Client: The target is a DUF4476 domain-containing protein from Flavobacteriaceae.

Target sequence: MKILLFLFISVFSFKTSPVVEEVRNQFPEISSEEQADNFIEQLTKDASAEAKSYIAAMNFMKSRFVKNPFTKLKYFKIGKKELDAVILNNPKNIEMRYIRYLMQKQIPGFLNYSDNIEEDFKLLSTQLVESNYNNTFKLKIINNMLLVSNLTDNEKEILTKLETNI

Starting minibinder: MSRDDASLDELEELLDRADDPADREELAAVLTALLFGPPELDEEEQRRIFRRLRRRIRGEDDDDD

Folding the sequences together gives this model.
């Protein structure tokens, strides 16, 4: 029973795969459909829930780079379906809620893809600071949320206060 | 549940109904603005544009009074 101690130390050193770390650092700054597809190909080899959430994000982001409206909507619906599924299985995951917040904030409310904005913002604003993520990533999350074009004055005030507490 | 609101499935239906290339192009421009586009229009103006386009494609009035 106690023989496995040395293996646990080794495993704890590699919680986040290199591909998840790379896409985490790039998101939401994706510049082409090809870049998104390259990340999806690499992420598909990773079984983690984080990898699945970024596959969803890449499919969302691909919609920006296509002119065909059927393909644009198809990519968006694939991303939504994939993100909803991974959040259903990991409902308290802060990173996945951050991804959904960014995606839903881009969509006007009358398109009925805004139901989770308030709950995701509340979870982020109450739990991000004390979470297990490193401070560089916490700051990246806050800064990406601050770049949202339709940010309310209240949301902006809360996010700037959070930034001071990192 | 809301007659003024739309779903992503309705957007797909509108694309299927829009046989006129001009309507498809206008719907594509609306989708670009609505899905990850630059924020050049406020949501109320986006909603008004979308409702007008929806009525034209379906042949319906915006107001069924």
């Amino acid at each position: 029973m106690k023989i496995l101690l040395f293996l646990f130390i080794s495993v704890f050193s590699f919680k986040t795969s290199p591909v998840v770390e790379e896409v985490r650092n790039q998101f939401p700054e994706i510049s082409s459909e090809e870049q998104a597809d390259n990340f999806i190909e690499q992420l598909t080899k990773d079984a983690s829930a984080e990898a699945k959430s970024y596959i969803a994000a890449m499919n969302f982001m691909k919609s920006r780079f296509v002119k065909n409206p059927f393909t644009k909507l198809k990519y968006f619906k694939i991303g939504k379906k994939e993100l909803d599924a991974v959040i259903l299985n990991n409902p308290k995951n802060i990173e996945m809620r951050y991804i959904r917040y960014l995606m839903q904030k881009q969509i006007p409310g009358f398109l009925n893809y805004s139901d989770n904005i308030e709950e995701d913002f509340k979870l982020l604003s109450t739990q991000l600071v004390e979470s297990n993520y490193n401070n560089t990533f916490k700051l990246k999350i806050i800064n990406n949320m601050l770049l949202v074009s339709n940010l309310t004055d209240n949301e902006k005030e809360i996010l700037t206060k959070l930034e001071t507490n990192i | 549940m809301s007659r003024d609101d739309a779903s992503l499935d309705e957007l797909e239906e509108l694309l299927d109904r829009a046989d006129d290339p001009a309507d498809r192009e206008e719907l594509a421009a609306v989708l670009t603005a609505l899905l990850f586009g630059p924020p050049e229009l406020d949501e109320e103006e986006q909603r008004r544009i979308f409702r007008r386009l929806r009525r034209r494609i379906r042949g319906e009035d915006d107001d069924d009074d």

Consultant: All the structures and outcomes here are computed predictions, untested by experiment.

Client: Is the L35F variant worse at binding than the starting design?

Consultant: No, they're predicted to be comparable. In a binder loop, Leu35 rests against target Lys72, Phe76 and Ile107, whereas phenylalanine only grazes target Arg64. The contacts don't explain why that loss is tolerated. The starting design remains the parent, on which the next variant is built.

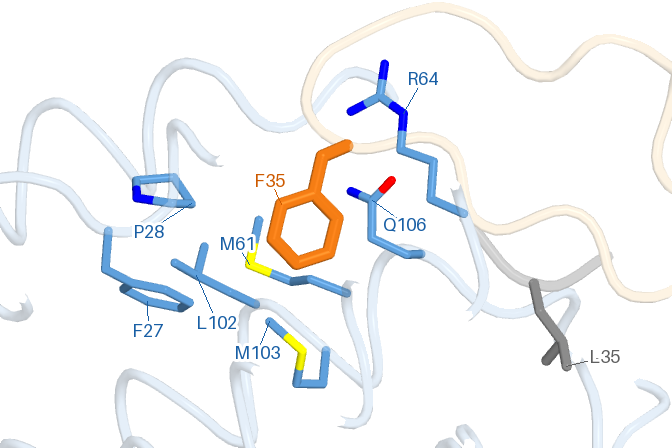
L35F near target Arg64, Met103 and Gln106, with the old binder laid onto the new pose, the old side chain gray, the new one orange and target residues blue. In every panel, a dashed line is a polar contact in that particular model; the discussion ignores those that don't recur across predictions.

Client: Does L34A compromise recognition of the target?

Consultant: No, predicted recognition improves. Leu34, in the binder's second helix, lies against target Phe110 and Leu111; alanine meets target Pro108 instead. Binder Leu31 gains target Leu73, although binder Arg24 and Glu43 lose contacts. A smaller side chain may let the helix settle better. L34A is carried forward.

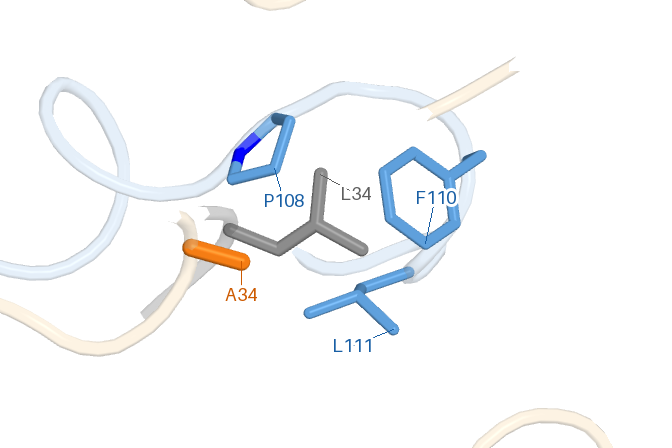
L34A beside target Pro108, Phe110 and Leu111.

Client: Would D9F disrupt binding?

Consultant: Yes, modelled binding is weaker. Asp9, in the binder's first helix, forms a salt bridge with target Lys77. Phenylalanine cannot pair with that charge and finds no steady partner, which probably accounts for the decline. The parent keeps Asp9.

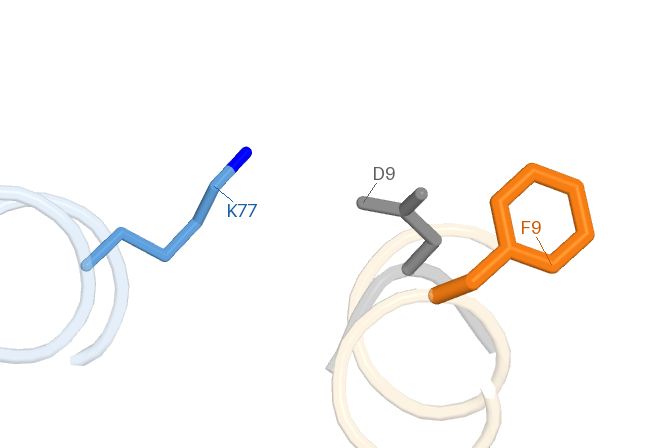
D9F with target Lys77.

Client: Good or bad for binding: Q46M?

Consultant: Good, by prediction. Gln46, in the binder's third helix, touches target Phe110. Methionine keeps that contact and adds target Pro108, while binder Glu43 regains a hydrogen bond to the target's Phe110 backbone. A flexible, nonpolar chain plausibly suits those two rings. Q46M joins the parent.

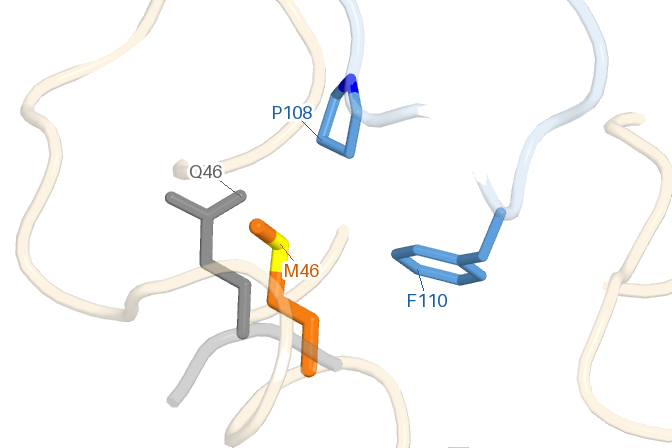
Q46M beside target Pro108 and Phe110.

Client: How should the variant with D5T, S7T and A34T rank against the parent?

Consultant: Far below it in predicted binding. In the binder's opening loop, Thr5 retains target Phe110 and Asn112, and position 7 stays marginal. Binder Thr34 keeps target Pro108 and adds Phe110 and Leu111. Its branched, polar side chain may fit this nonpolar patch poorly, but the three mutations aren't separated. None is kept.

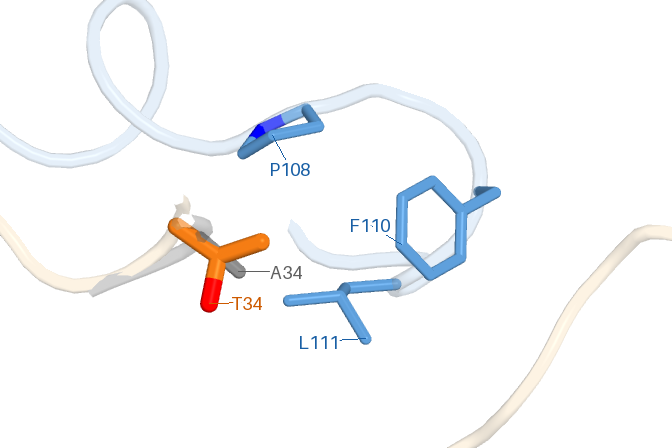
A34T with target Pro108, Phe110 and Leu111.

Client: Summarise the binding consequence of L8K.

Consultant: Greatly reduced binding is predicted. Leu8, in the binder's first helix, contacts target Phe76 and Lys77; lysine keeps only Lys77. Binder Phe36 also loses target Phe76. Giving up hydrophobic packing and bringing positive charges together probably outweighs the contacts gained elsewhere. Leu8 stays.

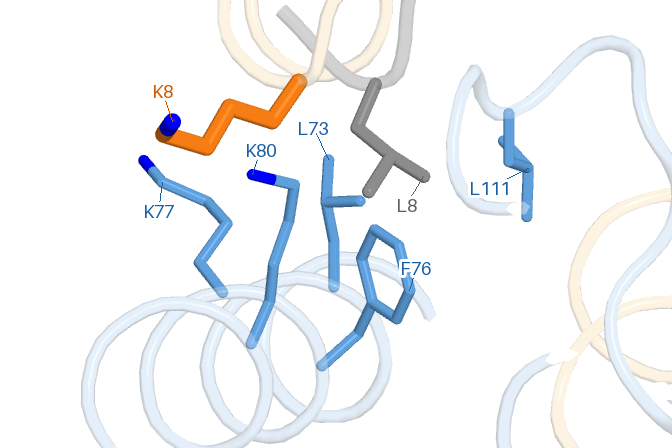
L8K near target Leu73, Phe76, Lys77 and Lys80.

Client: Is the variant with R24F and L31T worse at binding than the parent?

Consultant: No, it's predicted to be far better. Both sit in the binder's second helix. Arg24 has no steady partner, whereas phenylalanine lies against target Pro69 and Phe70, a natural match for an aromatic ring. Thr31 keeps leucine's contact with target Pro69 and adds Leu73, which binder Leu11 now also reaches. Either mutation could drive the gain, and both are carried forward.

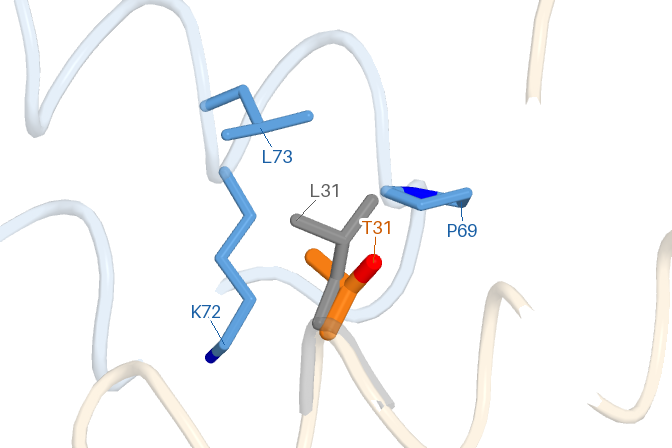
L31T beside target Pro69, Lys72 and Leu73.

Client: Do T32H, A34F and F36V together compromise recognition?

Consultant: Yes, severely in the model. The binder's loop residue Phe36 nestles among target Phe60, Arg64, Phe76, Met103, Gln106 and Ile107; valine merely brushes Arg64. Binder Phe34 brings bulk against target Ile107, Pro108 and Leu111, while position 32 still only skims target Lys72. Vacating the Phe36 pocket is a likely cause, though crowding at 34 could contribute. The parent stands.

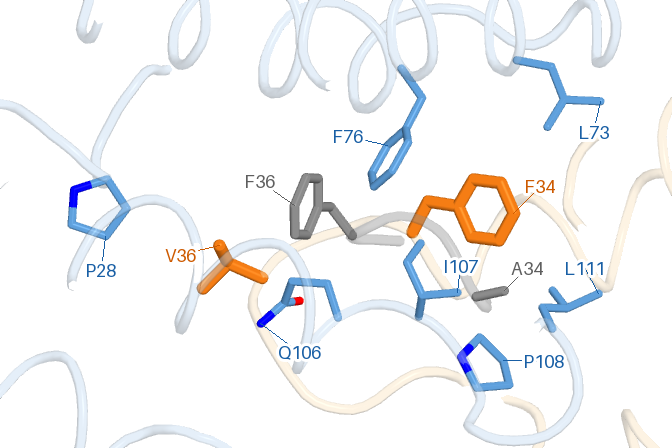
F36V and A34F near target Phe76, Gln106, Ile107 and Pro108, with the old binder laid onto the new pose.

Client: Would M46S disrupt binding?

Consultant: Yes, binding is expected to weaken. Serine still touches target Phe110 but loses Pro108. Since glutamine also lacks that contact, binder Met46 seems to help by spanning both rings. It stays.

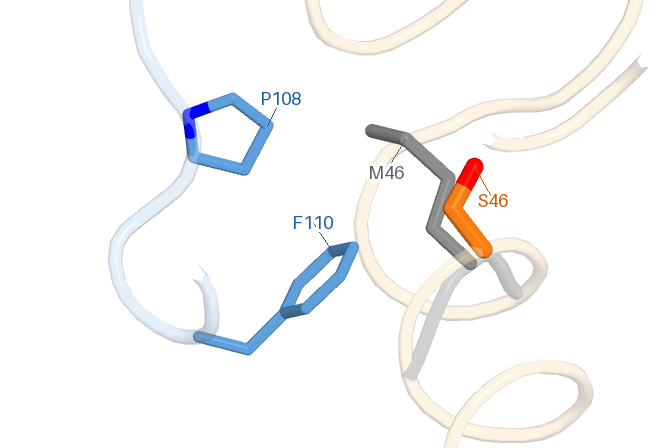
M46S with target Pro108 and Phe110.

Client: Good or bad for binding: A34G?

Consultant: Very bad, by prediction. Without its methyl group, binder position 34 only grazes target Pro108 and its neighbours, and binder Phe24 loses target Pro69. Glycine also tends to destabilise helices. Alanine seems to provide packing and helix support without leucine's bulk, and is retained.

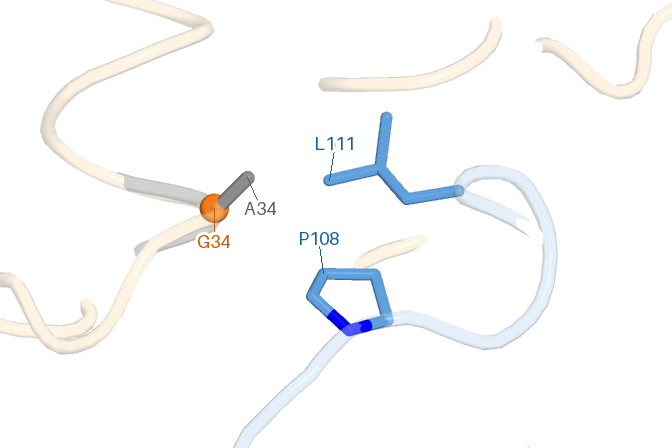
A34G beside target Pro108 and Leu111.

Client: How should R47M rank against the parent?

Consultant: Level with it in computed binding. From the binder's third helix, either side chain leans on target Phe110, suggesting that the contact depends on arginine's hydrocarbon stem more than its charge. The parent keeps Arg47.

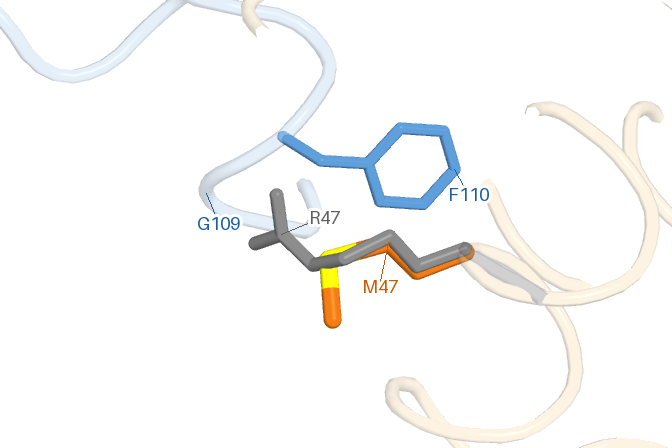
R47M near target Gly109 and Phe110.

Client: What is the binding consequence of T31W?

Consultant: Sharply reduced binding, in the model. Tryptophan retains target Pro69 and Leu73, adds Leu111 and hydrogen-bonds to the Pro69 backbone. However, binder Glu12 loses target Phe70, and binder Leu35 loses target Leu73. The large ring may win its contacts by displacing its neighbours. Thr31 stays.

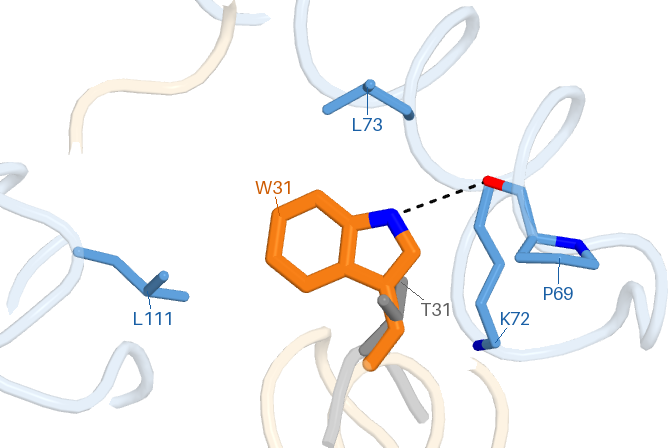
T31W among target Pro69, Lys72, Leu73 and Leu111.

Client: Is the variant with L8I and E12P worse at binding than the parent?

Consultant: Yes, it's predicted to be worse. Binder Ile8 keeps target Phe76 but trades Leu73 for Leu111. Replacing binder Glu12 removes a salt bridge to target Lys77 and packing with Phe70, leaving only Leu73. Proline may also distort the first helix, making it the likelier culprit, though this pair can't establish that. Neither is kept.

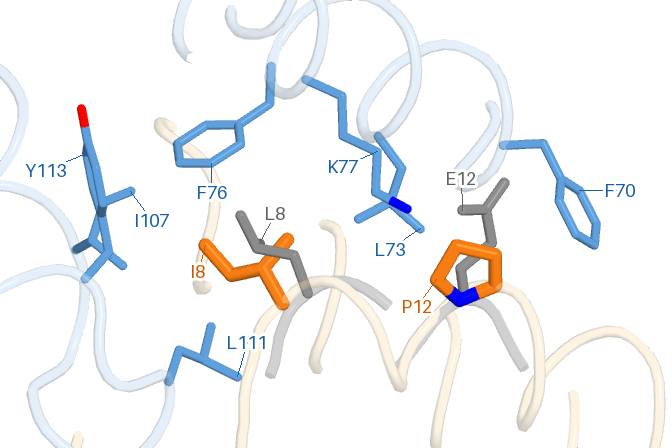
L8I and E12P near target Phe70, Leu73, Phe76, Lys77 and Leu111.

Client: Do A6V, D16R and F50L together compromise recognition?

Consultant: No, predicted recognition improves. In the binder's opening loop, Val6 keeps the backbone hydrogen bond with target Phe110. Arg16 in its first helix and Leu50 in its third touch target Phe70 and Phe110 respectively, like the residues they replace. The gains lie elsewhere: binder Asp5 hydrogen-bonds to target Asn112, and binder Leu8 adds target Lys77 and Leu111. That suggests a subtle repositioning, attributable to no single mutation. All three enter the parent.

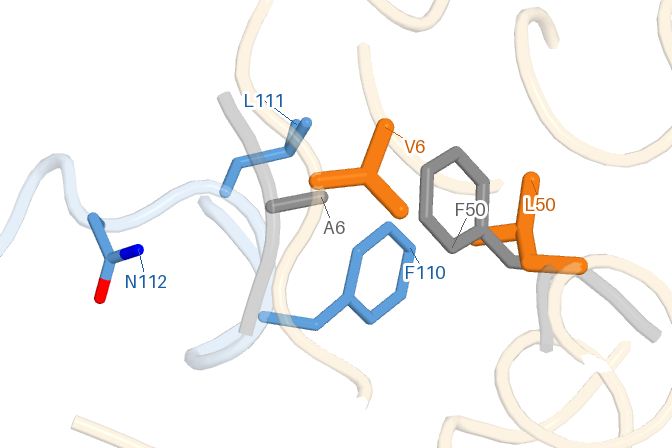
A6V and F50L with target Phe110, Leu111 and Asn112.

Client: Would E12V, L15D and M46W disrupt binding?

Consultant: Yes, predicted binding is far worse. No reliable bound arrangement emerges, so the new contacts are unknown. Valine cannot keep binder Glu12's salt bridge to target Lys77, aspartate puts charge where binder Leu15 covers target Pro69 and Phe70, and tryptophan may crowd target Pro108 and Phe110. Any could contribute, and none is kept.

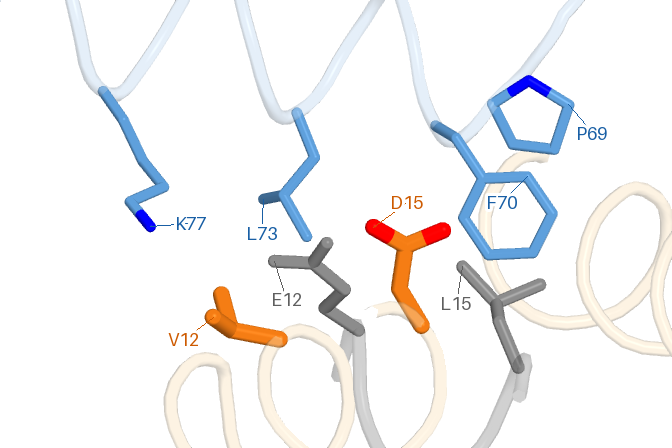
E12V and L15D with target Pro69, Phe70, Leu73 and Lys77.

Client: Good or bad for binding: D5S, L15R and A34V?

Consultant: Very bad, according to the prediction, which cannot place this binder with confidence. In the parent, Asp5 meets target Phe110 and Asn112, Leu15 covers target Pro69 and Phe70, and Ala34 touches target Pro108. Charge at 15 and extra bulk at 34 are plausible causes, but neither is isolated. The parent is unchanged.

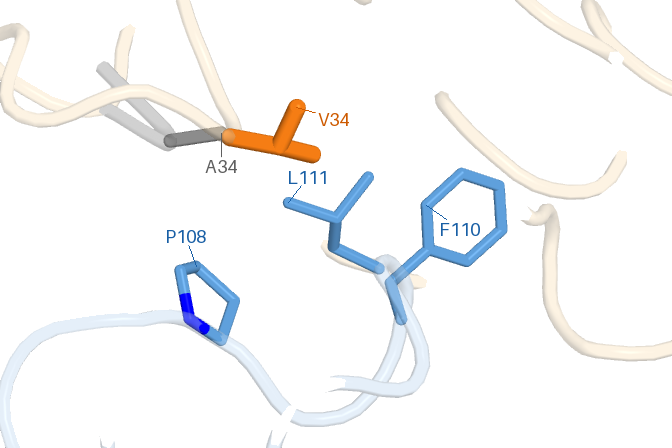
A34V with target Pro108, Phe110 and Leu111.

Client: Where should D4F rank against the parent?

Consultant: Level with it in predicted binding. At this position in the binder's opening loop, both side chains hardly reach target Phe110, so the added ring apparently has little to grip. A few contacts elsewhere disappear without evident cost. Asp4 stays.

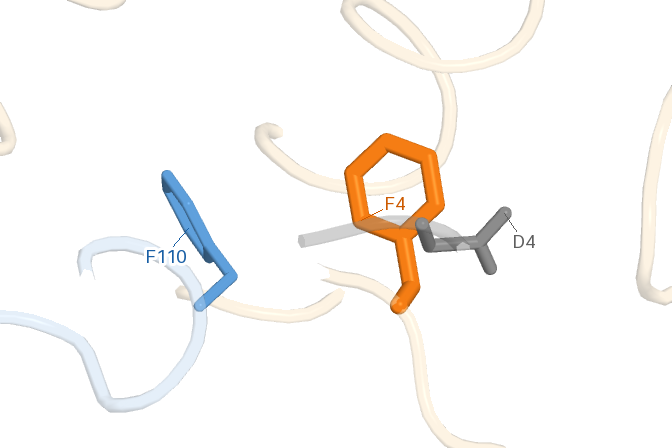
D4F near target Phe110.

Client: Summarise the binding consequence of L8I alone.

Consultant: Essentially unaltered binding is expected. Like leucine, isoleucine contacts target Leu73, Phe76, Lys77 and Leu111, although binder Phe36 loses target Phe76. This tolerance points toward E12P as the problem in the earlier pair, albeit on a different parent. Leu8 is retained.

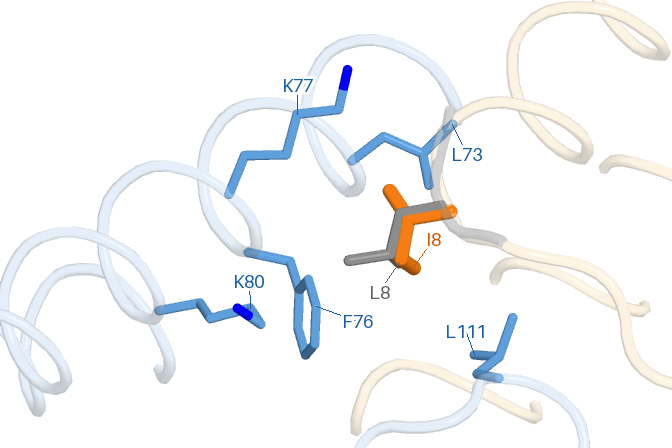
L8I among target Leu73, Phe76, Lys77 and Leu111.

Client: Which design comes out best overall?

Consultant: The one carrying A6V, D16R, R24F, L31T, L34A, Q46M and F50L. It is predicted to bind far better than the starting design, with a confidently modelled interface.

Its sequence: MSRDDVSLDELEELLRRADDPADFEELAAVTTAALFGPPELDEEEMRRILRRLRRRIRGEDDDDD

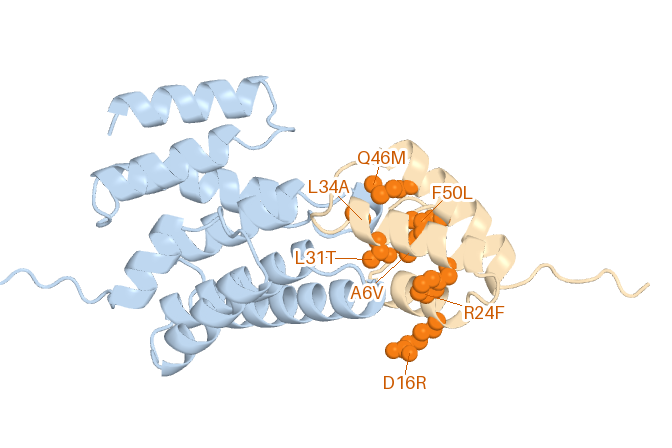
The final complex, with the target pale blue, the binder pale orange and side chains that differ from the start as orange spheres.

Client: What does this target want from a binder?

Consultant: The predictions favor well-fitted nonpolar packing, supported by acidic residues at binder positions 9 and 12 facing target Lys77. Binder Leu15 and Phe24 cover target Pro69 and Phe70, leucine or isoleucine at 8 meets target Leu73 and Phe76, and binder Phe36 fills the pocket around target Phe60 and Met103. Binder Met46 spans target Pro108 and Phe110, while binder Val6 and Glu43 hydrogen-bond to the nearby target backbone. In the binder's second helix, the predictions favor compact residues: alanine at 34 and threonine at 31. Binder positions 4, 35 and 47 tolerate the substitutions tried.

They disfavor lysine at 8, phenylalanine at 9, tryptophan at 31, glycine or leucine at 34, and serine at 46. Proline at 12, charge at 15 and a small residue at 36 also look risky, though that evidence, like the support for Phe24, comes from combined mutations.